# Reading a Minibinder Interface on Ribosomal Protein L22

A tyrosine stands out among the lysines and arginines of one helix in our target, the archaeal 60S ribosomal protein L22. Facing it is a helical minibinder of 70 residues. Every structure and change in binding described here is computed, not measured.

Target: MTIEVRELRDKADGETVKDLISFLEKRIDAEVKVAGREITIDEENAPSKAYLRVLIRKFLHQMELKEDFRVISSKENVFTIKERKGAREE

Starting binder: PPAWAAAGMSPEDVIDFVLDEMDGMGLLEKLNKDKSEAARRHQERLDRILDDDDADGMLALRDDLIRVYQ

This is the structural model for those sequences.
């Protein structure tokens, strides 16, 4: 499982990505690695795809980022954290 | 309109509220660790709900998982 975090890094910062890594490490048994613009979850002891999406959504909510970002399934084993262009409250 | 829409909630808000509720009940952890075929089907259902922001589907799944794991 892979999480693309380029937009999160670019729009929030690198500290937010590090916080996401820490959040995931505390809640899953699988090894969490970062490779440039991606977070990779090792297949050994990996959570299900759905559970991983739940964890990412929970992180965004806790960091008060859910108004600015959403999680999309970009490929079969890849999630992307995307900036919300039309979600600014008017 | 559904009760959550009438209350001014977005589908995403409903889903996040229900996920927090299910997590506090331990349902999500139990589902993640359950290797049965039924659990696999519930996980696929959950993935589609999250992909589509299907608030009504999430409410139904919550009720089903309560019956299974409580």
């Amino acid at each position: 499982m892979t999480i693309e975090v380029r937009e999160l890094r670019d729009k929030a910062d690198g500290e937010t990505v590090k916080d996401l890594i820490s959040f995931l490490e505390k809640r899953i048994d699988a090894e969490v690695k970062v490779a440039g613009r991606e977070i990779t979850i090792d297949e050994e002891n990996a959570p299900s795809k759905a559970y991983l999406r739940v964890l990412i959504r929970k992180f965004l909510h806790q960091m008060e980022l859910k108004e600015d970002f959403r999680v999309i399934s970009s490929k079969e084993n890849v999630f992307t954290i995307k900036e919300r262009k039309g979600a600014r409250e008017e | 309109p559904p009760a959550w829409a009438a209350a001014g909630m977005s589908p995403e808000d409903v889903i996040d509220f229900v996920l927090d509720e299910m997590d506090g009940m331990g349902l999500l952890e139990k589902l993640n660790k359950d290797k049965s075929e039924a659990a696999r089907r519930h996980q696929e259902r959950l993935d589609r709900i999250l992909d589509d922001d299907d608030a009504d589907g999430m409410l139904a799944l919550r009720d089903d998982l309560i019956r299974v794991y409580q």

Initially, the binder's third helix meets that tyrosine, Tyr51, while its second and fourth helices present carboxylates and leucines to the surrounding surface. Each variant is built on the best design so far and compared with it.

## D16Q and N32V

Is this variant worth synthesizing for tighter binding?

Result: No, it is predicted to bind far worse. Binder Asp16 forms salt bridges with target Arg57 and Lys66, and binder Asn32 hydrogen-bonds to the backbone of target Ser48. Glutamine lacks the charge and valine the polar group. No reliable pose emerges, and either loss could be responsible.

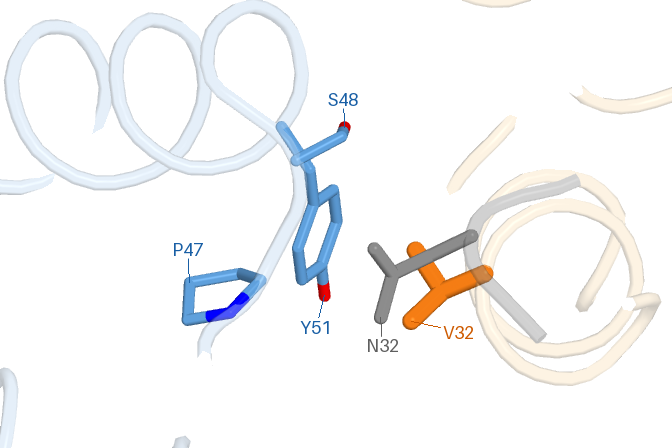
N32V beside target Pro47, Ser48 and Tyr51, with the old side chain gray, the new one orange and target residues blue. Here and below, any dashes link polar atoms that lie close in one sampled model; the description keeps to bonds found in a majority of the models.

## L19Y and Q43N

Do these mutations favour binding or disfavour it?

Result: They strongly disfavour it in the prediction. Binder Leu19, in helix 2, rests on target Val54, while binder Gln43 only grazes target Ser48 and Ala50. Tyrosine may be too bulky beside the valine, but the pose is too uncertain to tell.

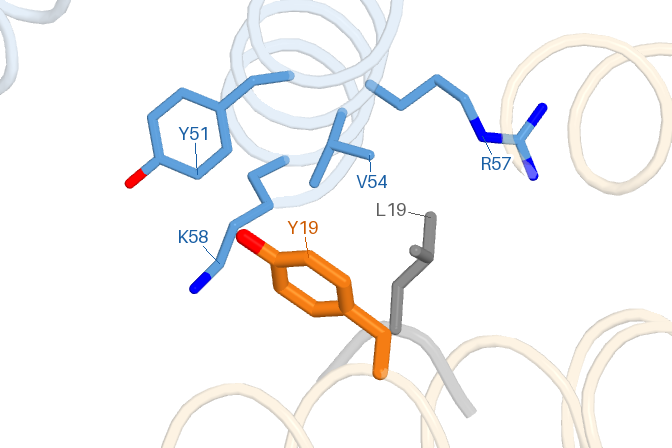
L19Y beside target Tyr51, Val54, Arg57 and Lys58.

## L19K and D51M

With these mutations, would the binder hold on more firmly?

Result: No, its predicted hold is much weaker, with no dependable pose. Lysine brings charge to a nonpolar contact with target Val54, and methionine cannot reproduce binder Asp51's salt bridge to target Arg53. Both are plausible costs.

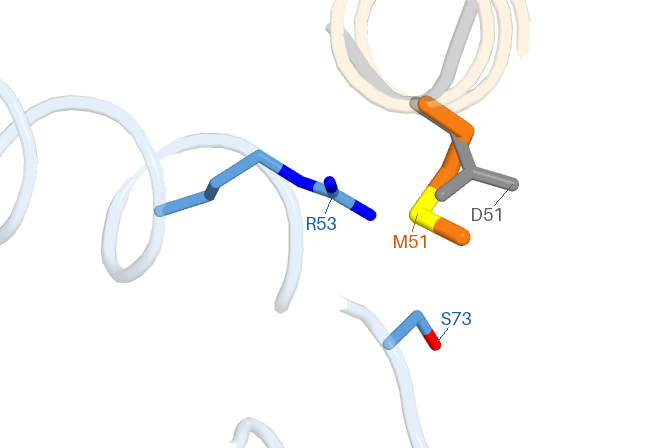
D51M, laid onto the earlier pose, beside target Arg53 and Ser73.

## D20E and L50Y

Does this variant grip the target more tightly?

Result: Seemingly not; its modelled grip loosens greatly. Binder Asp20 hardly reaches target Lys58, whereas Leu50, in binder helix 4, lies against target Arg53 and Arg57. Arginine's hydrocarbon stem suits leucine and may leave little room for a ring, though the variant's placement is unresolved.

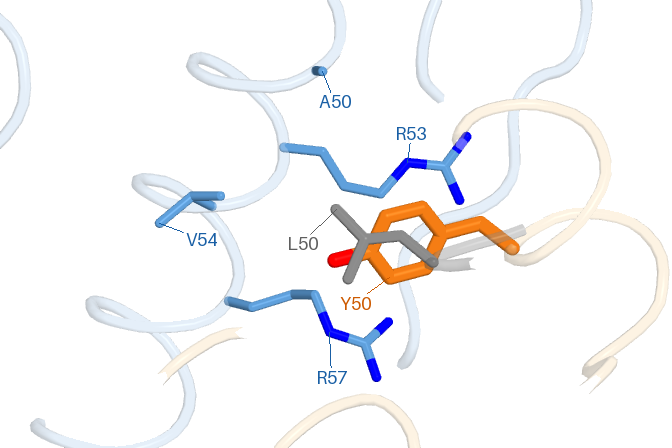
L50Y beside target Ala50, Arg53, Val54 and Arg57.

## D16E and Q43H

How would a binder carrying these fare against the best design so far?

Result: Worse, by prediction. Binder His43 gains a hydrogen bond to target Ser48, but Glu16 bridges only to target Arg57, letting go of Lys66. The shorter aspartate may be better placed to serve both charges.

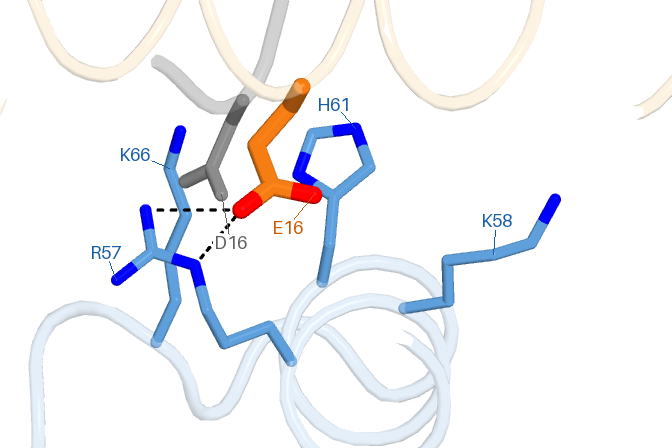
D16E beside target Arg57, Lys58, His61 and Lys66.

## E12A and L50Y

Is binding enhanced in this variant?

Result: No, predicted binding is diminished. Alanine removes the binder carboxylate that pairs with target Arg84, and tyrosine again replaces the leucine against target Arg53 and Arg57. Both L50Y variants lack a trustworthy pose, which casts suspicion on tyrosine without isolating it.

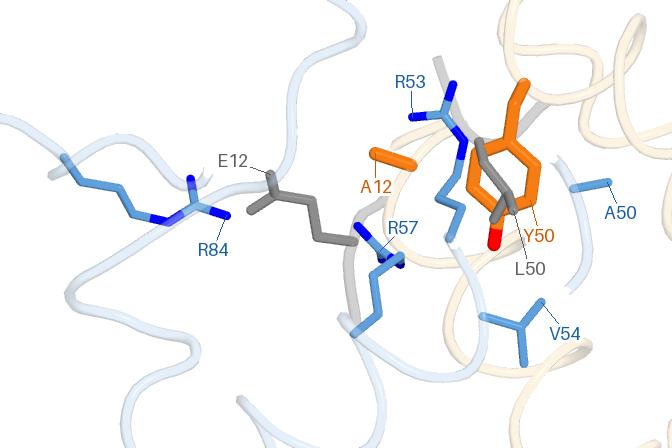
L50Y and E12A with target Ala50, Arg53, Val54, Arg57 and Arg84.

## N32L and L46H

Would this variant be worth making for a tighter complex?

Result: No, it is expected to bind far worse. A leucine side chain cannot supply binder Asn32's hydrogen bond, and histidine adds polarity where binder Leu46 touches target Ala50. Without a settled pose, these explanations remain inferences.

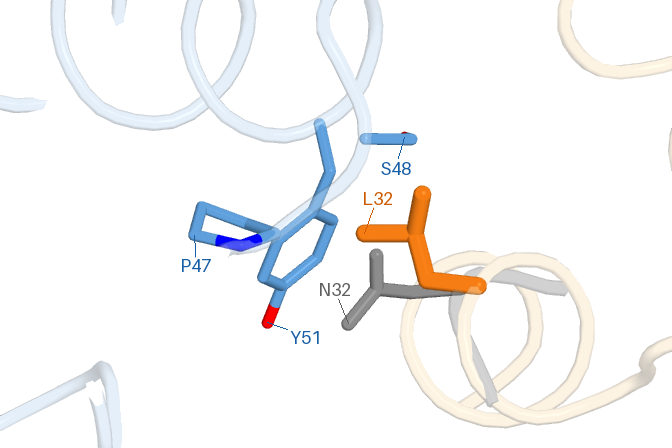
N32L, laid onto the earlier pose, beside target Pro47, Ser48 and Tyr51.

## I15V and D47E

Does this pair work for binding or against it?

Result: For it, in the prediction, and both mutations are carried forward. Binder Val15 settles against target Arg57, which isoleucine only brushes. Binder Glu47 trades aspartate's salt bridge with target Arg53 for packing against Lys49 and Ala50, perhaps through its extra methylene.

Elsewhere, binder Leu19, Asp20 and Gln43 engage target Arg57, Lys58 and Ala50 respectively, while binder Leu46 leaves Ala50. The benefit may lie in this wider adjustment.

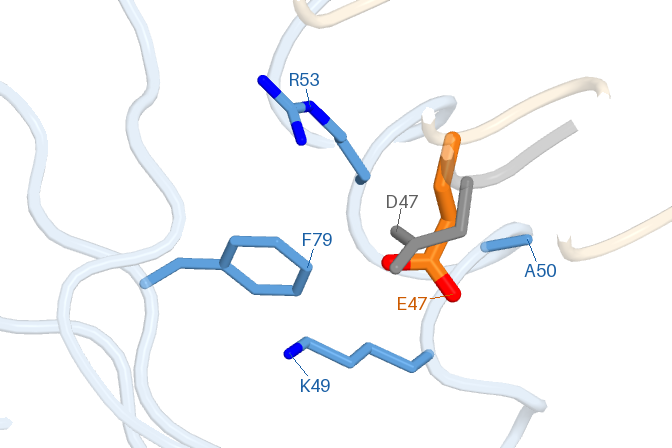
D47E beside target Lys49, Ala50, Arg53 and Phe79.

## D23E and D51W

Would these mutations give a firmer hold?

Result: No, the computed hold is far weaker. Binder Glu23 preserves the salt bridge to target Lys58. Binder Trp51 lies against target Arg53 and Ile72 but forfeits the charge pairing with Arg53, and binder Val15 and Leu19 leave target Arg57. The added bulk apparently cannot repay these losses.

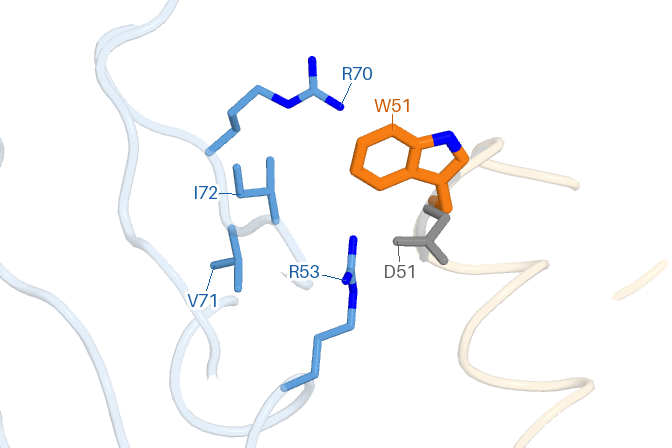
D51W beside target Arg53, Arg70, Val71 and Ile72.

## V15Y and N32S

Does this variant cling more tightly?

Result: Seemingly not; its predicted grip slackens sharply. Binder Tyr15 still meets target Arg57. Binder Ser32 keeps target Tyr51 and the Ser48 backbone, but lacks the further hydrogen bond that Asn32 now makes to Ser48. Binder Asp13 also loses target Lys66. These modest changes only partly explain so large a drop.

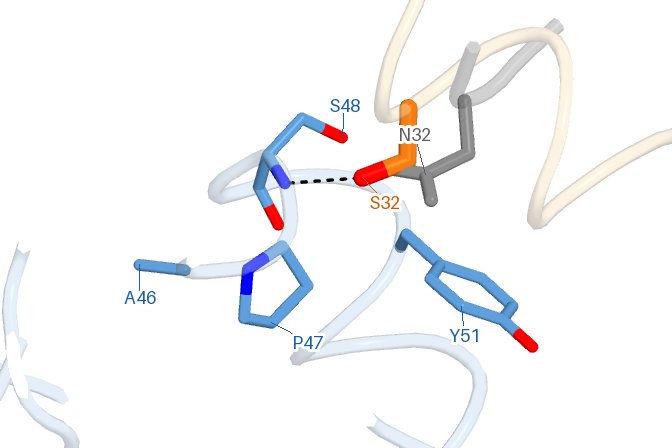
N32S beside target Ala46, Pro47, Ser48 and Tyr51.

## D13Q and E47M

How would this variant compare with the best design so far?

Result: It is predicted to do better, and both mutations are kept. Binder Gln13 gives up the salt bridge to target Lys66, which binder Glu12 takes over, leaving target Arg84. Binder Met47 retains target Lys49 and Ala50 and adds packing against Arg53. A flexible nonpolar chain plausibly suits those hydrocarbon surfaces, though neither mutation is tested alone.

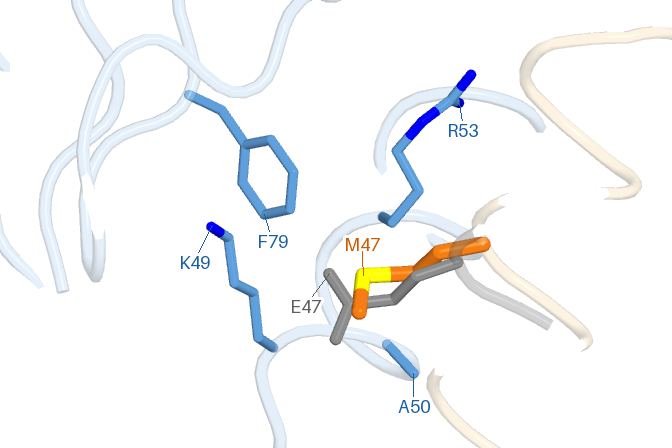
E47M beside target Lys49, Ala50, Arg53 and Phe79.

## D16W and L50E

Do these mutations strengthen binding?

Result: No, modelled binding is greatly diminished. Binder Trp16 exchanges aspartate's salt bridges for packing against target Lys58, His61 and Lys66. Binder Glu50 pairs with target Arg53 and Arg57 but loses leucine's contact with Val54, and binder Asp53 loses its bridge to Arg57. Where charge and nonpolar bulk sit seems to matter.

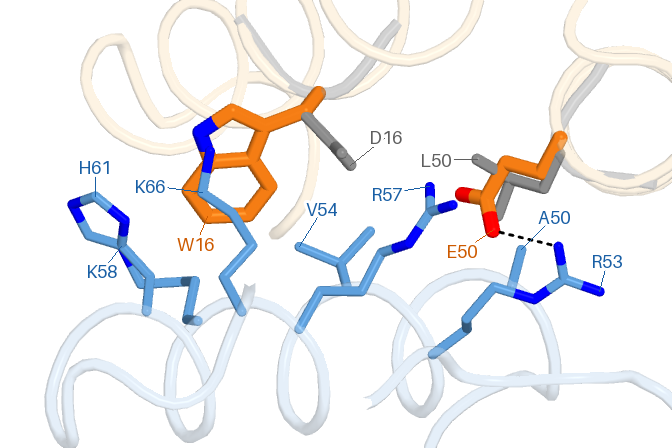
L50E and D16W, with the old binder laid onto the new pose, near target Arg53, Val54, Arg57, His61 and Lys66.

## N32E and L50K

If tighter binding is the goal, does this variant merit synthesis?

Result: No, much worse binding is predicted, and no clear pose forms. Glutamate cannot donate binder Asn32's hydrogen bonds at target Ser48, and a lysine replacing binder Leu50 would probably be repelled by target Arg53 and Arg57.

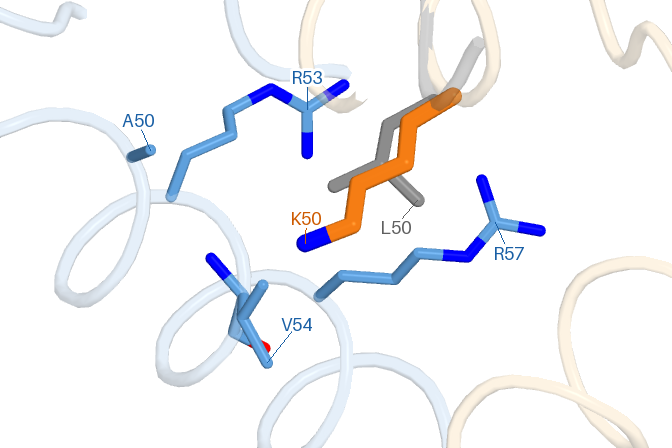
L50K, laid onto the earlier pose, beside target Ala50, Arg53, Val54 and Arg57.

## N32H and I66K

Is binding favoured or disfavoured here?

Result: Heavily disfavoured, by computation. Binder His32 touches target Pro47 and Tyr51 but loses the hydrogen bonds to Ser48. Position 66, in binder helix 5, has no lasting target contact before or after. The lost bonds are a likely cause, although lysine could also disturb the binder's fold.

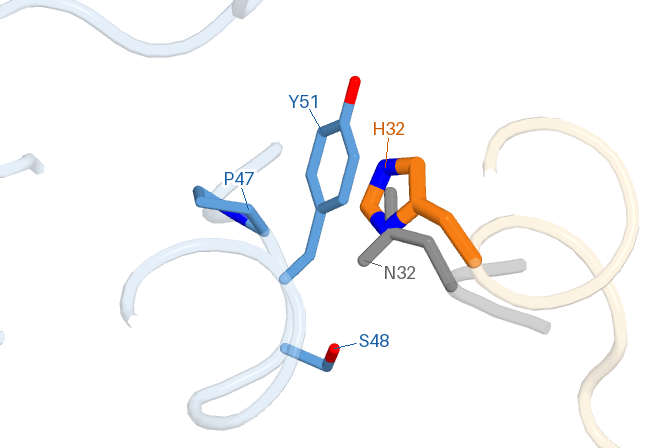
N32H beside target Pro47, Ser48 and Tyr51.

## L46M and L50D

Given this pair, would the binder attach more firmly?

Result: No, far less firmly in the model. Binder Met46 touches target Ala50, whereas Leu46 now rests on target Val54. Binder Asp50 gains a salt bridge to target Arg53 but abandons Val54 and Arg57. Both mutations withdraw packing from that valine, which may outweigh the new charge pair.

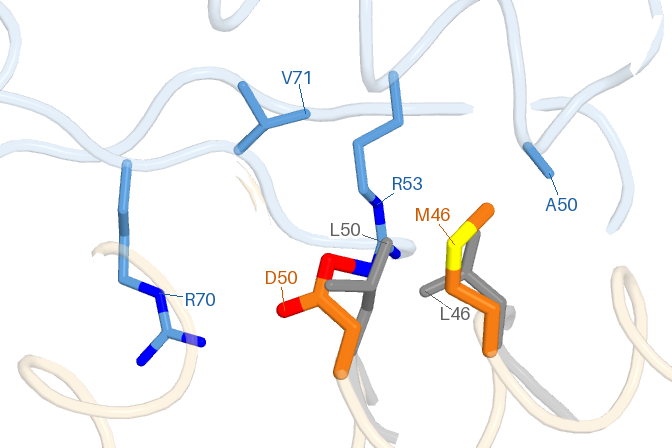
L50D and L46M, with the old binder laid onto the new pose, near target Ala50, Arg53, Arg70 and Val71.

## D16S and D23S

Does the grip tighten with these serines?

Result: Seemingly not; the predicted grip loosens. Binder Ser16 replaces its salt bridges with hydrogen bonds to target Arg57 and His61. Binder Ser23 no longer reaches target Lys58, and binder Asp20 loses its bridge there too. Neutral polar groups appear an incomplete substitute for carboxylates.

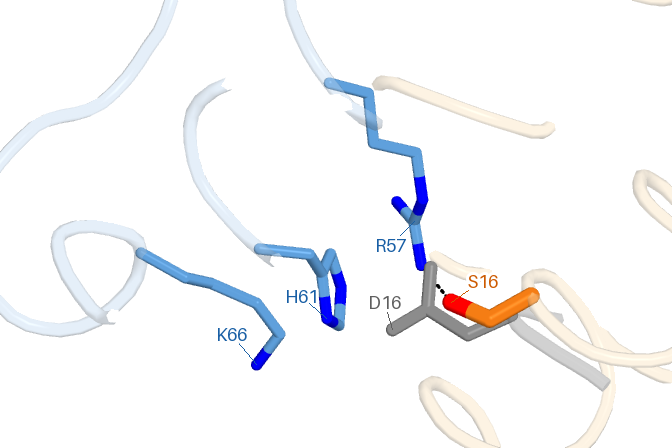
D16S beside target Arg57, His61 and Lys66.

## L28E and D51S

Where would this variant stand relative to the best design so far?

Result: Far below it in predicted binding, with its placement uncertain. Binder Leu28, in helix 3, now only skims target Tyr51 and Val54, yet a charge there may be costly. Serine also removes binder Asp51's salt bridge to target Arg53.

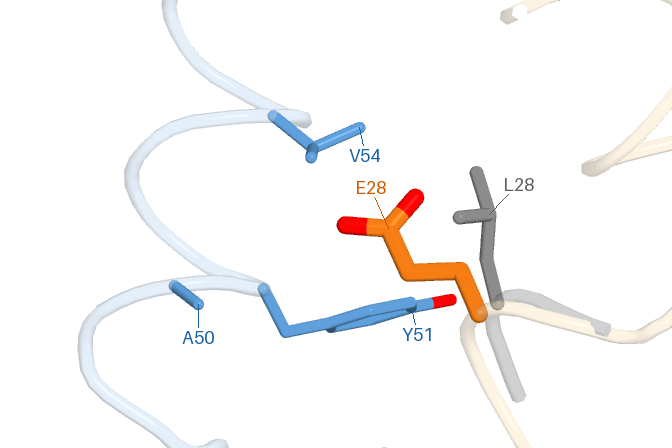
L28E, laid onto the earlier pose, beside target Ala50, Tyr51 and Val54.

## E12F and N32I

Does this variant enhance binding?

Result: No, expected binding falls steeply. Phenylalanine cannot keep binder Glu12's salt bridge to target Lys66, nor isoleucine binder Asn32's hydrogen bonds to target Ser48. No credible pose shows which matters more.

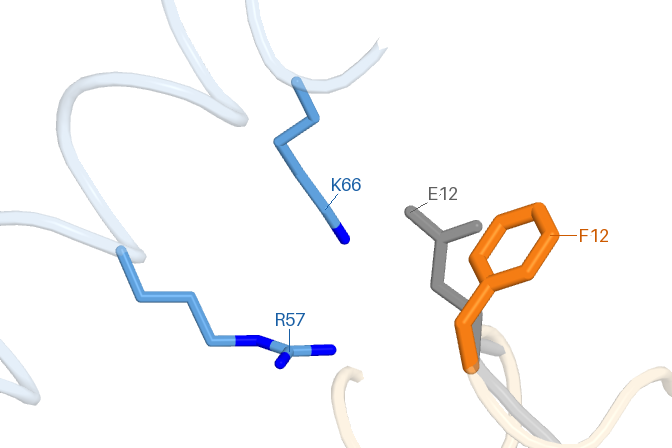
E12F, laid onto the earlier pose, beside target Arg57 and Lys66.

## What does this target want?

The best design overall carries D13Q, I15V and D47M, the last reached by way of glutamate. It is predicted to bind far better than the start, with a confidently modelled interface.

Final binder: PPAWAAAGMSPEQVVDFVLDEMDGMGLLEKLNKDKSEAARRHQERLMRILDDDDADGMLALRDDLIRVYQ

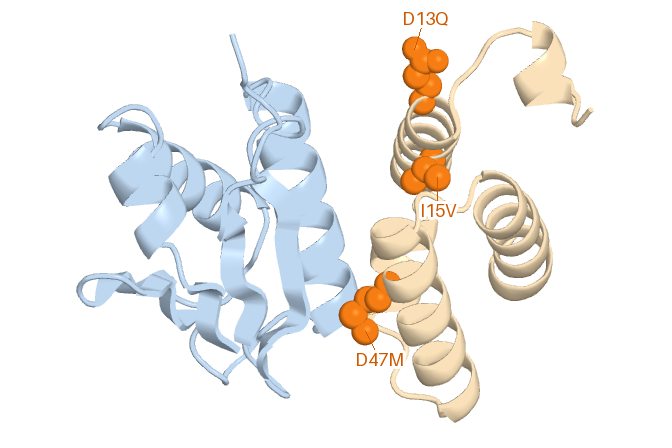
The final complex, with the target pale blue, the binder pale orange and side chains that differ from the start as orange spheres.

The predictions favour aliphatic packing surrounded by acids. Binder Val15, Leu19, Leu46, Met47 and Leu50 cover target Ala50, Val54 and the long side chains of Lys49, Arg53 and Arg57. Around them, binder Glu12 and Asp16 pair with target Lys66, Asp16 and Asp53 with target Arg57, Asp20 and Asp23 with target Lys58, and Asp51 with target Arg53. Binder Asn32 supplies a small amide that bonds to target Ser48 while resting on Tyr51.

They disfavour variants that put a charge or an aromatic ring at binder position 19 or 50, or that replace Asp16, Asn32 or Asp51. Because the mutations come in pairs, each preference is an inference. Even on this basic surface, some acids appear dispensable: the best design does without those at binder positions 13 and 47.